Target, a bacterial ArsR family transcriptional regulator: MLAATDRFETDLATLAEQAKALSHPARLRILQVLAERDECICGEIVDDLPLAQATVSRHLKKLKEAGLVQGTIDGPRVCYCLDRDALARLRGACDAFFGGLDLPAQPPSGECC

Starting nanobody binder, numbered sequentially: QVQLVESGGGLVQPGGSLRLSCAASGRGLPLDDFELIAWFRQAPGQGLEAVATIAQQIDKILYADSVKGRFTISRDNSKNTLYLQMNSLRAEDTAVYYCAARGFDPSGSFYWGQGTLVTVSS

Here is the predicted structure of the unmutated complex.
């Protein structure tokens, strides 16, 4: 076990909950769509998603419950945003978790270029 | 097609309380799957005013300044019902109150109930 894991207070339950939120291609696509803009997306989130409204609702709730998406009400519209700080913390938690597993170095991919 | 039916309106004295209910039924999305659910009101000679709104997937609630602290919007998803608790009622709260729901449709169209009249008078 590397001593670096003692410097990161990784909550396995929190990591597992956030990983579960990422375990659907629709939710990954929602995050990509939200990341394409510097600001929140208001009123048009379904335009890029081939999903029924009930399905979009379920995915947004799961992302919100995991703390990866946030939003506000803007008049007659709802604005959705990434929680970029939460996503950065998740990236760090994943790095710490895999770093503690003593994995072999990744072999280089095939010849490129 | 969702149908929204309001109830609980009536005549009440200033300072009184009423609880409005909006039952959703019929074909279509359950209330829990709408992007916005809301209460609107229209006083005589006035336009529609958004009174209280829930953005359901992000758990945000917005109240009009005129009702903040006096009105509470809530929902019971097991009963597919939206509520508006109205306390400390004033004469200016007299209006027809409408339940409304909007899906994720880019057009922004609301489905509307028939309205329920609230009269605040001595």
């Amino acid at each position: 076990m590397l001593a670096a894991t003692d410097r990161f207070e990784t909550d396995l339950a929190t990591l597992a909950e956030q990983a579960k939120a990422l375990s659907h291609p629709a939710r990954l696509r929602i995050l990509q769509v939200l990341a394409e803009r510097d600001e929140c997306i208001c009123g048009e989130i379904v335009d890029d998603l081939p999903l029924a409204q009930a399905t979009v609702s379920r995915h947004l709730k799961k992302l919100k419950e995991a703390g990866l998406v946030q939003g506000t009400i803007d008049g007659p519209r709802v604005c959705y945003c990434l929680d970029r700080d939460a996503l950065a913390r998740l990236r760090g938690a994943c790095d710490a978790f895999f770093g503690g597993l003593d994995l072999p170095a990744q072999p280089p991919s095939g010849e490129c270029c | 097609q969702v149908q929204l039916v309001e109830s609980g309106g009536g005549l009440v004295q200033p300072g009184g309380s009423l609880r409005l209910s909006c039952a959703a039924s019929g074909r279509g999305l359950p209330l829990d799957d709408f992007e916005l659910i809301a209460w609107f009101r229209q006083a005589p000679g006035q336009g529609l005013e958004a009174v209280a709104t829930i953005a359901q997937q992000i758990d945000k609630i917005l109240y009009a300044d005129s009702v903040k602290g006096r009105f509470t919007i809530s929902r019971d998803n097991s009963k597919n019902t939206l509520y508006l608790q109205m306390n400390s009622l004033r004469a200016e709260d007299t209006a027809v109150y409408y339940c409304a729901a909007r899906g994720f449709d880019p057009s922004g169209s609301f489905y509307w109930g028939q309205g329920t009249l609230v009269t605040v008078s001595s």

Every structure and change in binding here is a computed prediction, not a measurement.

## Candidate 1

Binder L62 in CDR2 rests against target I73, and G103 in CDR3 grazes target Q53. Which direction does binding move with L62->D and G103->A?

Prediction: Sharply downward, with no reliable model of the complex. A charge beside hydrophobic I73 may be costly, though the alanine could also matter. The starting design remains the current lead.

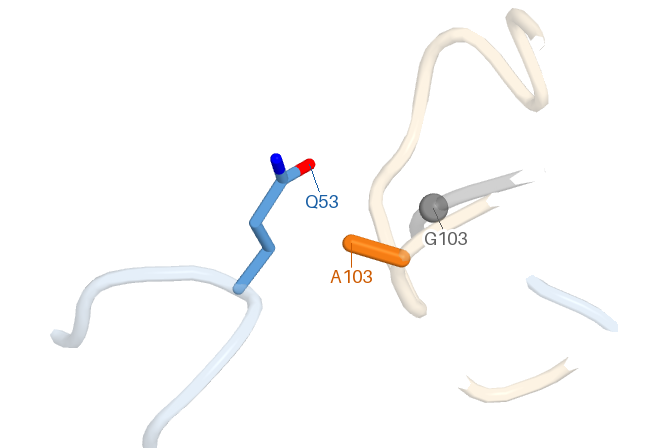
G103->A beside target Q53, with the old residue in gray, the new in orange and the target in blue. Dashes in these pictures mark polar contacts in a single prediction; a bond that most other predictions lack is treated as absent in the text.

## Candidate 2

Binder K60 and L62, both in CDR2, lie against target I73. Is binding preserved, improved, or reduced following K60->S and L62->Y?

Prediction: Greatly reduced, and the binder cannot be placed with confidence. Serine may be too short to cover I73, or tyrosine too broad to fit beside it. Neither is kept.

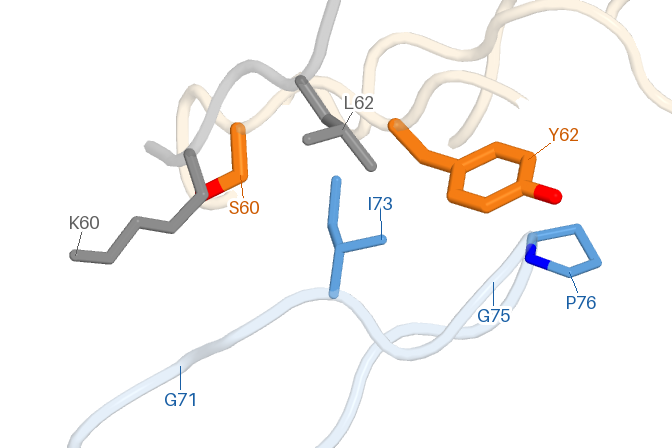
L62->Y and K60->S with target G71, I73, G75 and P76.

## Candidate 3

In binder CDR3, G103 skims target Q53, while F104 contacts target I45, V46, Q53, V56, S57 and L60 and makes a backbone hydrogen bond to Q53. What is the binding consequence of G103->F with F104->W?

Prediction: Decline, and a steep one. No dependable complex emerges. Two larger residues may overcrowd this largely hydrophobic patch, and both are dropped.

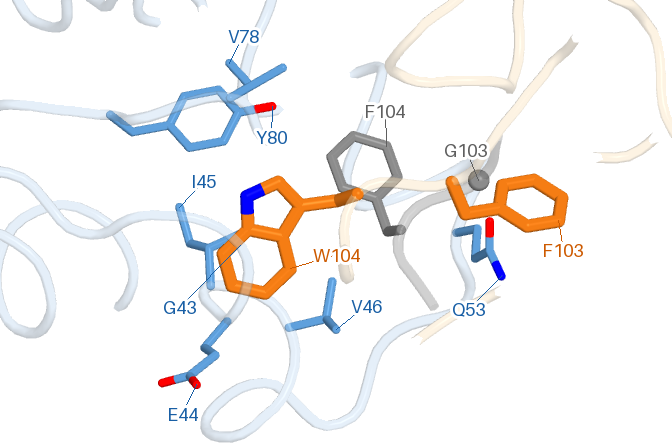
F104->W and G103->F overlaid on the earlier pose, near target I45, V46 and Q53.

## Candidate 4

Binder Q57 in CDR2 hydrogen bonds to target S57 and touches target L60 and K61. Binder R102 in CDR3 hydrogen bonds to the backbone of target P76. How do Q57->F and R102->N look for binding?

Prediction: Poor; modelled binding deteriorates badly, leaving the contacts uncertain. Phenylalanine cannot make glutamine's hydrogen bond, and asparagine may fall short of P76. The current lead stands.

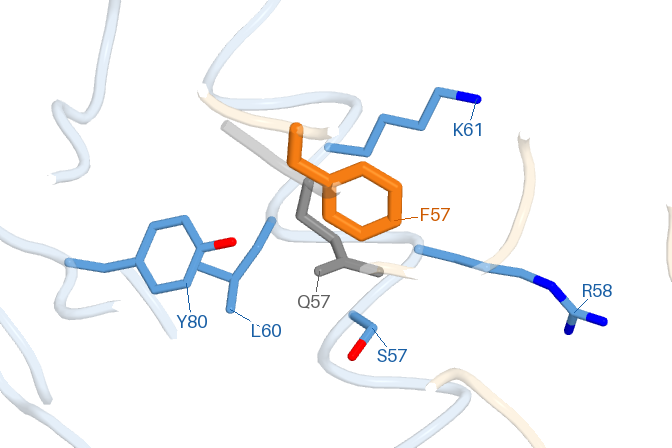
Q57->F with target S57, L60 and K61.

## Candidate 5

In CDR2, binder I58 sits on the target's strands at G71, T72, V78 and Y80, and K60 meets target I73. What effect do I58->W and K60->I have on affinity?

Prediction: Computed affinity decreases greatly, without a trustworthy pose. Tryptophan may be too bulky here, or isoleucine may lack lysine's reach. Both are discarded.

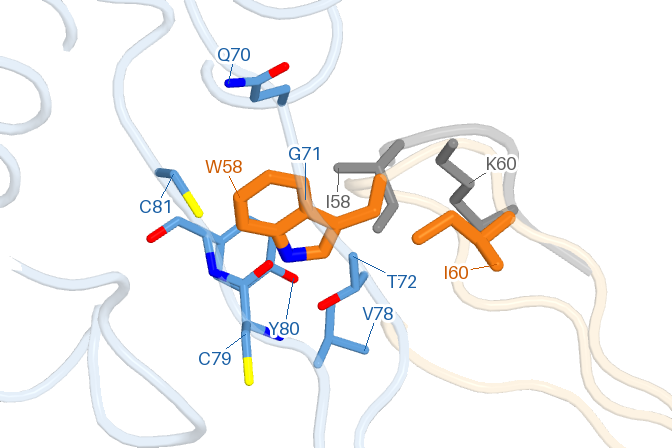
I58->W and K60->I overlaid on the earlier pose, near target G71, T72, V78 and Y80.

## Candidate 6

Binder L36 in CDR1 leans on target V78, and I61 in CDR2 brushes target I73. Which direction does binding move with L36->I and I61->V?

Prediction: Far downward, so neither is retained. These replacements are chemically mild, and there are no reliable new contacts to explain so large a loss.

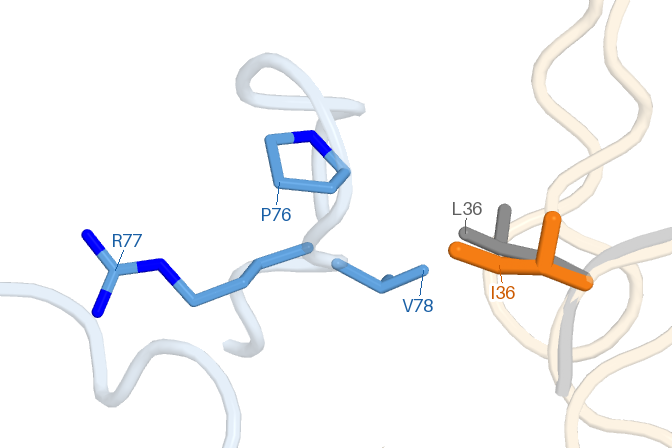
L36->I overlaid on the earlier pose, near target P76, R77 and V78.

## Candidate 7

Binder I58 covers target G71, T72, V78 and Y80, while R102 bonds to the backbone of target P76. Is binding preserved, improved, or reduced following I58->Y and R102->V?

Prediction: Severely reduced, with the binder's placement unresolved. Valine's side chain cannot hydrogen bond, and tyrosine's ring may crowd the strands. The current lead is unchanged.

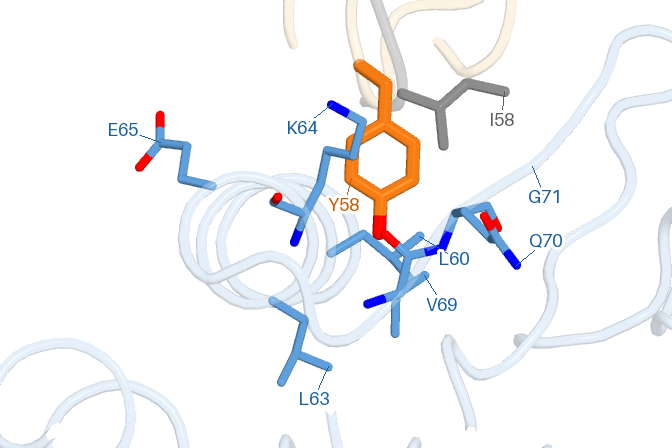
I58->Y overlaid on the earlier pose, near target L60, K64, Q70 and G71.

## Candidate 8

Binder E35 in CDR1 lies against target V78 and Y80 and hydrogen bonds to the latter; binder R102 reaches target P76. What verdict describes the binding consequence of E35->D with R102->T?

Prediction: Decline, by a wide margin, and no convincing pose. Both replacements shorten a side chain, perhaps putting its hydrogen bond partner out of range. Neither carries forward.

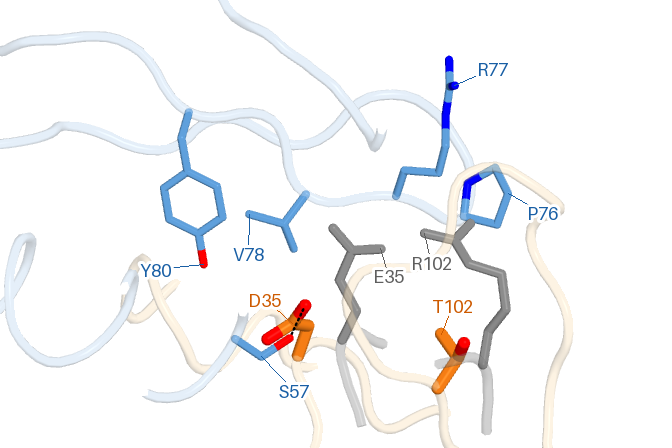
E35->D and R102->T with target P76, V78 and Y80.

## Candidate 9

Binder E35 bonds to target Y80, and F104 nestles among target V46, V56, L60 and their neighbours. How do E35->L and F104->L look for binding?

Prediction: Poor; expected binding falls heavily, and the complex is ill defined. Leucine offers neither glutamate's hydrogen bond acceptors nor phenylalanine's broad face, and either loss could be responsible. Both are set aside.

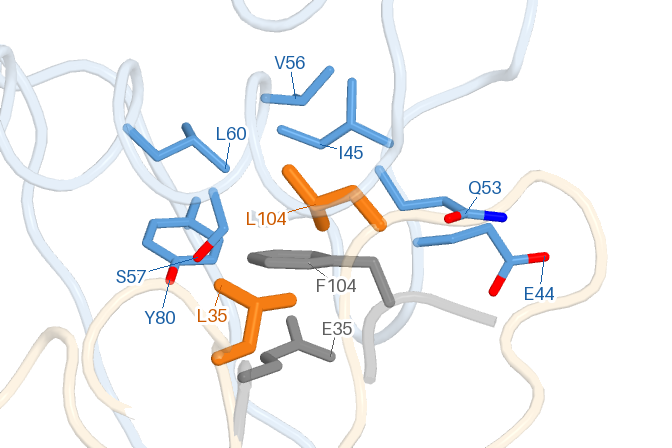
F104->L and E35->L with target Q53, V56, L60 and Y80.

## Candidate 10

Binder Q57 and R102 hydrogen bond to target S57 and P76, respectively. How do Q57->Y and R102->N affect affinity?

Prediction: Modelled affinity decreases sharply, with no secure pose, and the current lead stays. Tyrosine's hydroxyl does not rescue the pairing seen in candidate 4, but both include R102->N, so the ring cannot be singled out.

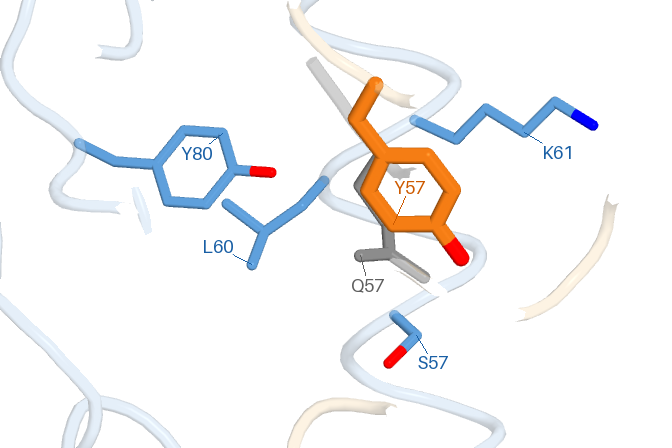
Q57->Y with target S57, L60, K61 and Y80.

## Candidate 11

Binder Q57 lies along the target helix at S57, L60 and K61, and G103 just reaches target Q53. Which direction does binding move with Q57->D and G103->N?

Prediction: Steeply downward, and the new contacts cannot be trusted. Aspartate might attract K61 yet be too short to bond to S57, or CDR3 may need glycine's flexibility at 103. Neither is adopted.

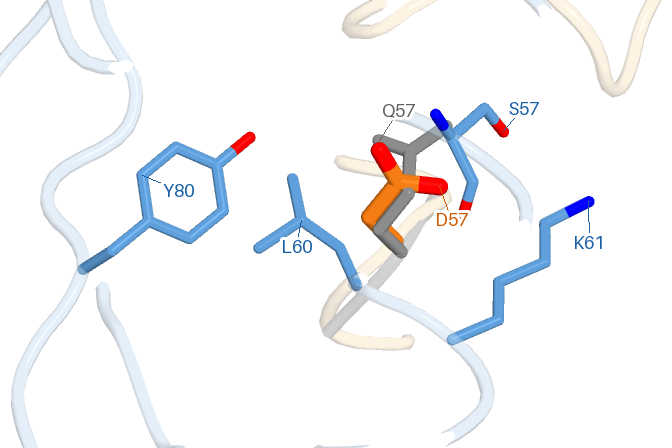
Q57->D overlaid on the earlier pose, near target S57, L60 and K61.

## Candidate 12

In CDR2, binder T53 grazes target I73, and I58 contacts target G71, T72, V78 and Y80. Is binding preserved, improved, or reduced following T53->V and I58->T?

Prediction: Much reduced, with no clear bound arrangement. Smaller, polar threonine may cover V78 and Y80 poorly, although T53->V could contribute. The current lead holds.

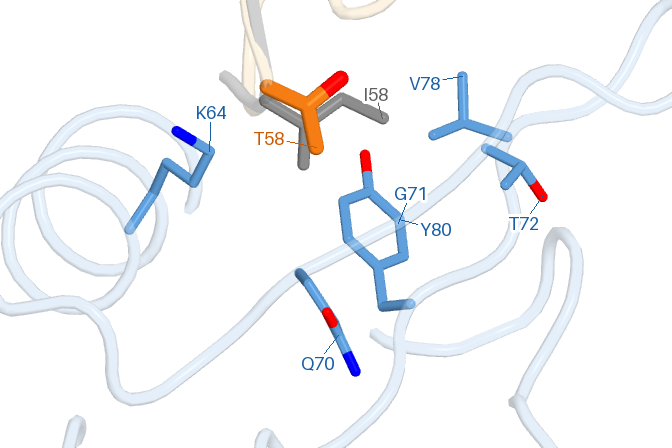
I58->T overlaid on the earlier pose, near target G71, T72, V78 and Y80.

## Candidate 13

Binder L29 in CDR1 rests on target Q53 and A54, and I58 on the target's strands. What is the binding consequence of L29->D with I58->V?

Prediction: Decline, a large one, without a credible complex. Both replacements remove hydrophobic surface, which may loosen the fit at the helix, the strands or both. They are dropped.

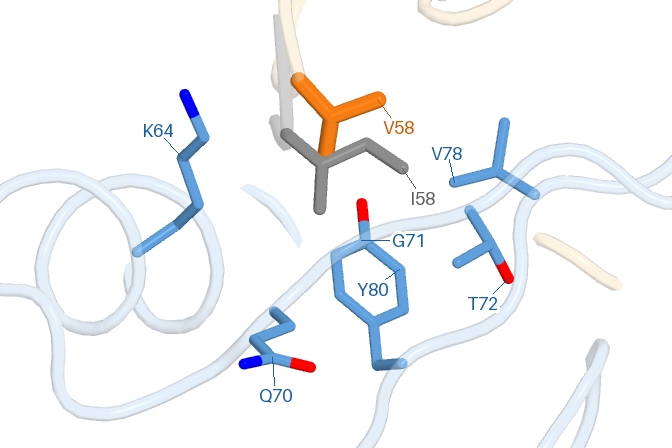
I58->V with target G71, T72, V78 and Y80.

## Candidate 14

Binder D33 in CDR1 sits against target A54 and S57, while I61 lightly touches target I73. How do D33->Y and I61->P look for binding?

Prediction: Poor; computed binding deteriorates greatly, and the pose is uncertain. Tyrosine may crowd the helix, or proline may distort the CDR2 backbone. Neither is kept.

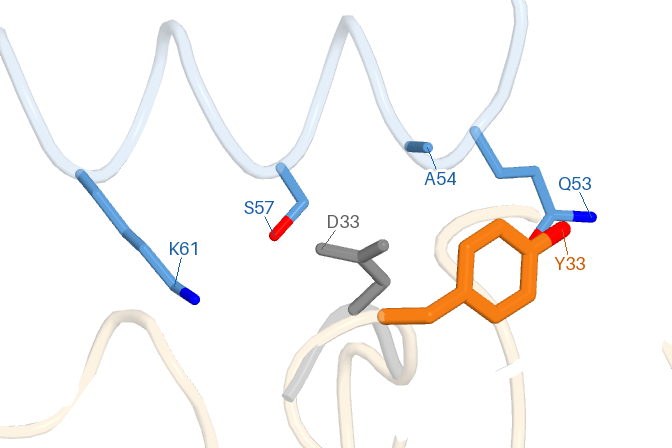
D33->Y overlaid on the earlier pose, near target Q53, A54, S57 and K61.

## Candidate 15

Binder D32 in CDR1 makes a salt bridge and a backbone hydrogen bond with target K61, and D105 in CDR3 only skims target Q53. What effect do D32->E and D105->R have on affinity?

Prediction: Computed affinity increases. E32 keeps the backbone bond but loses the salt bridge, while R105 settles against Q53. Arginine's longer reach plausibly helps, though the two replacements are not tested separately. Both enter the current lead.

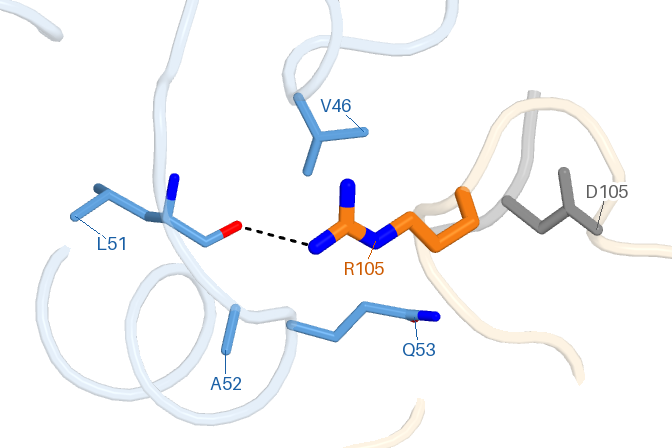
D105->R with target V46, L51, A52 and Q53.

## Candidate 16

Binder E32 makes a backbone hydrogen bond to target K61, and P106 in CDR3 rests on target E44. Which direction does binding move with E32->D and P106->K?

Prediction: Downward. D32 regains the salt bridge but loses the backbone bond, K106 merely brushes target E44 and D47, and binder F104 loses target I45. The restored charge pair apparently does not offset the other changes, so the current lead remains candidate 15.

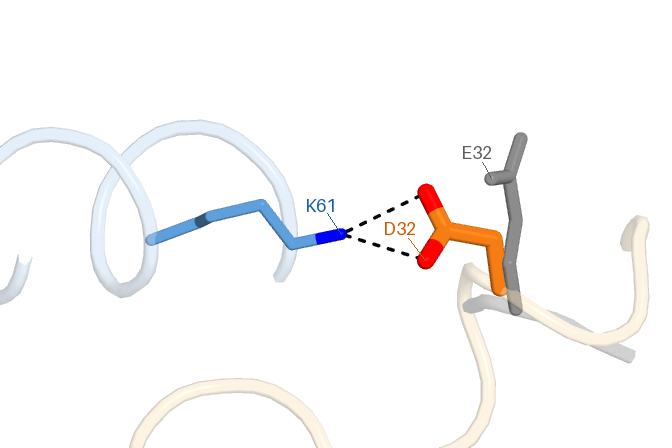
E32->D with target K61.

## Candidate 17

Binder G103 grazes target Q53, and P106 contacts target E44. Is binding preserved, improved, or reduced following G103->R and P106->A?

Prediction: Reduced. R103 still hardly meets Q53, and A106 has only a glancing contact with E44. Position 103 may give up useful flexibility for no added contact, though the alanine could share the blame. Neither carries forward.

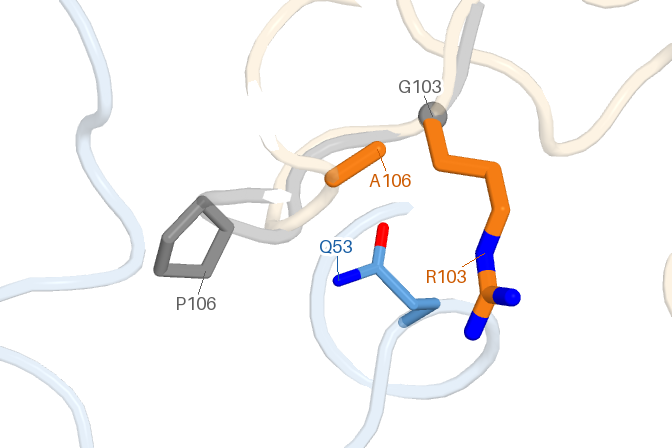
P106->A and G103->R near target Q53, with the earlier binder overlaid on the new pose.

## Candidate 18

Binder I58 lies on target G71, T72, V78 and Y80, and P106 on target E44. What verdict describes the binding consequence of I58->L with P106->G?

Prediction: Improvement. L58 trades target T72 for Q70 and keeps its other partners, and binder T53 now presses on target I73. G106 makes no lasting contact, and binder F104 loses target I45. Leucine's shape may suit the strands better, or glycine may let CDR3 relax. Both join the current lead.

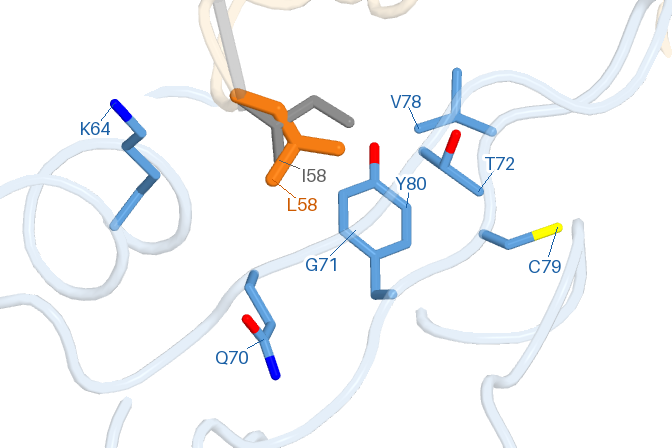
I58->L with target Q70, G71, T72, V78 and Y80.

## What this target wants

The best design overall is candidate 18, carrying D32->E, I58->L, D105->R and P106->G. It is predicted to bind better than the starting design, with moderate confidence in the modelled interface.

Final sequence: QVQLVESGGGLVQPGGSLRLSCAASGRGLPLEDFELIAWFRQAPGQGLEAVATIAQQLDKILYADSVKGRFTISRDNSKNTLYLQMNSLRAEDTAVYYCAARGFRGSGSFYWGQGTLVTVSS

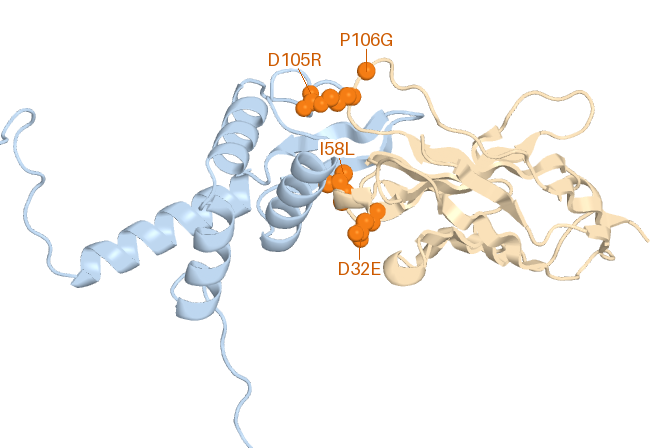
The final complex, with the target pale blue, the binder pale orange and the changed side chains as orange spheres.

Along the target's helix, the predictions favor an aromatic binder F104 against V56, L60 and nearby V46, and a hydrophobic L29 on Q53 and A54. Polar binder residues D33 and Q57 both hydrogen bond to target S57.

On the strands, they favor a medium-sized aliphatic side chain at binder 58, with binder L36 and A55 helping to cover target V78, and T53, A55, K60 and L62 surrounding target I73. Long polar side chains supply further hydrogen bonds: binder E35 to target Y80, R102 to the backbone of target P76, and R105 to the backbones of target V46 and L51.

The predictions argue against aromatic rings at binder 57 or 58, smaller side chains at 35, 58 or 102, aspartate at 29 or 62, and replacing G103 or F104. Because every candidate pairs two replacements, these preferences remain inferences for any single position.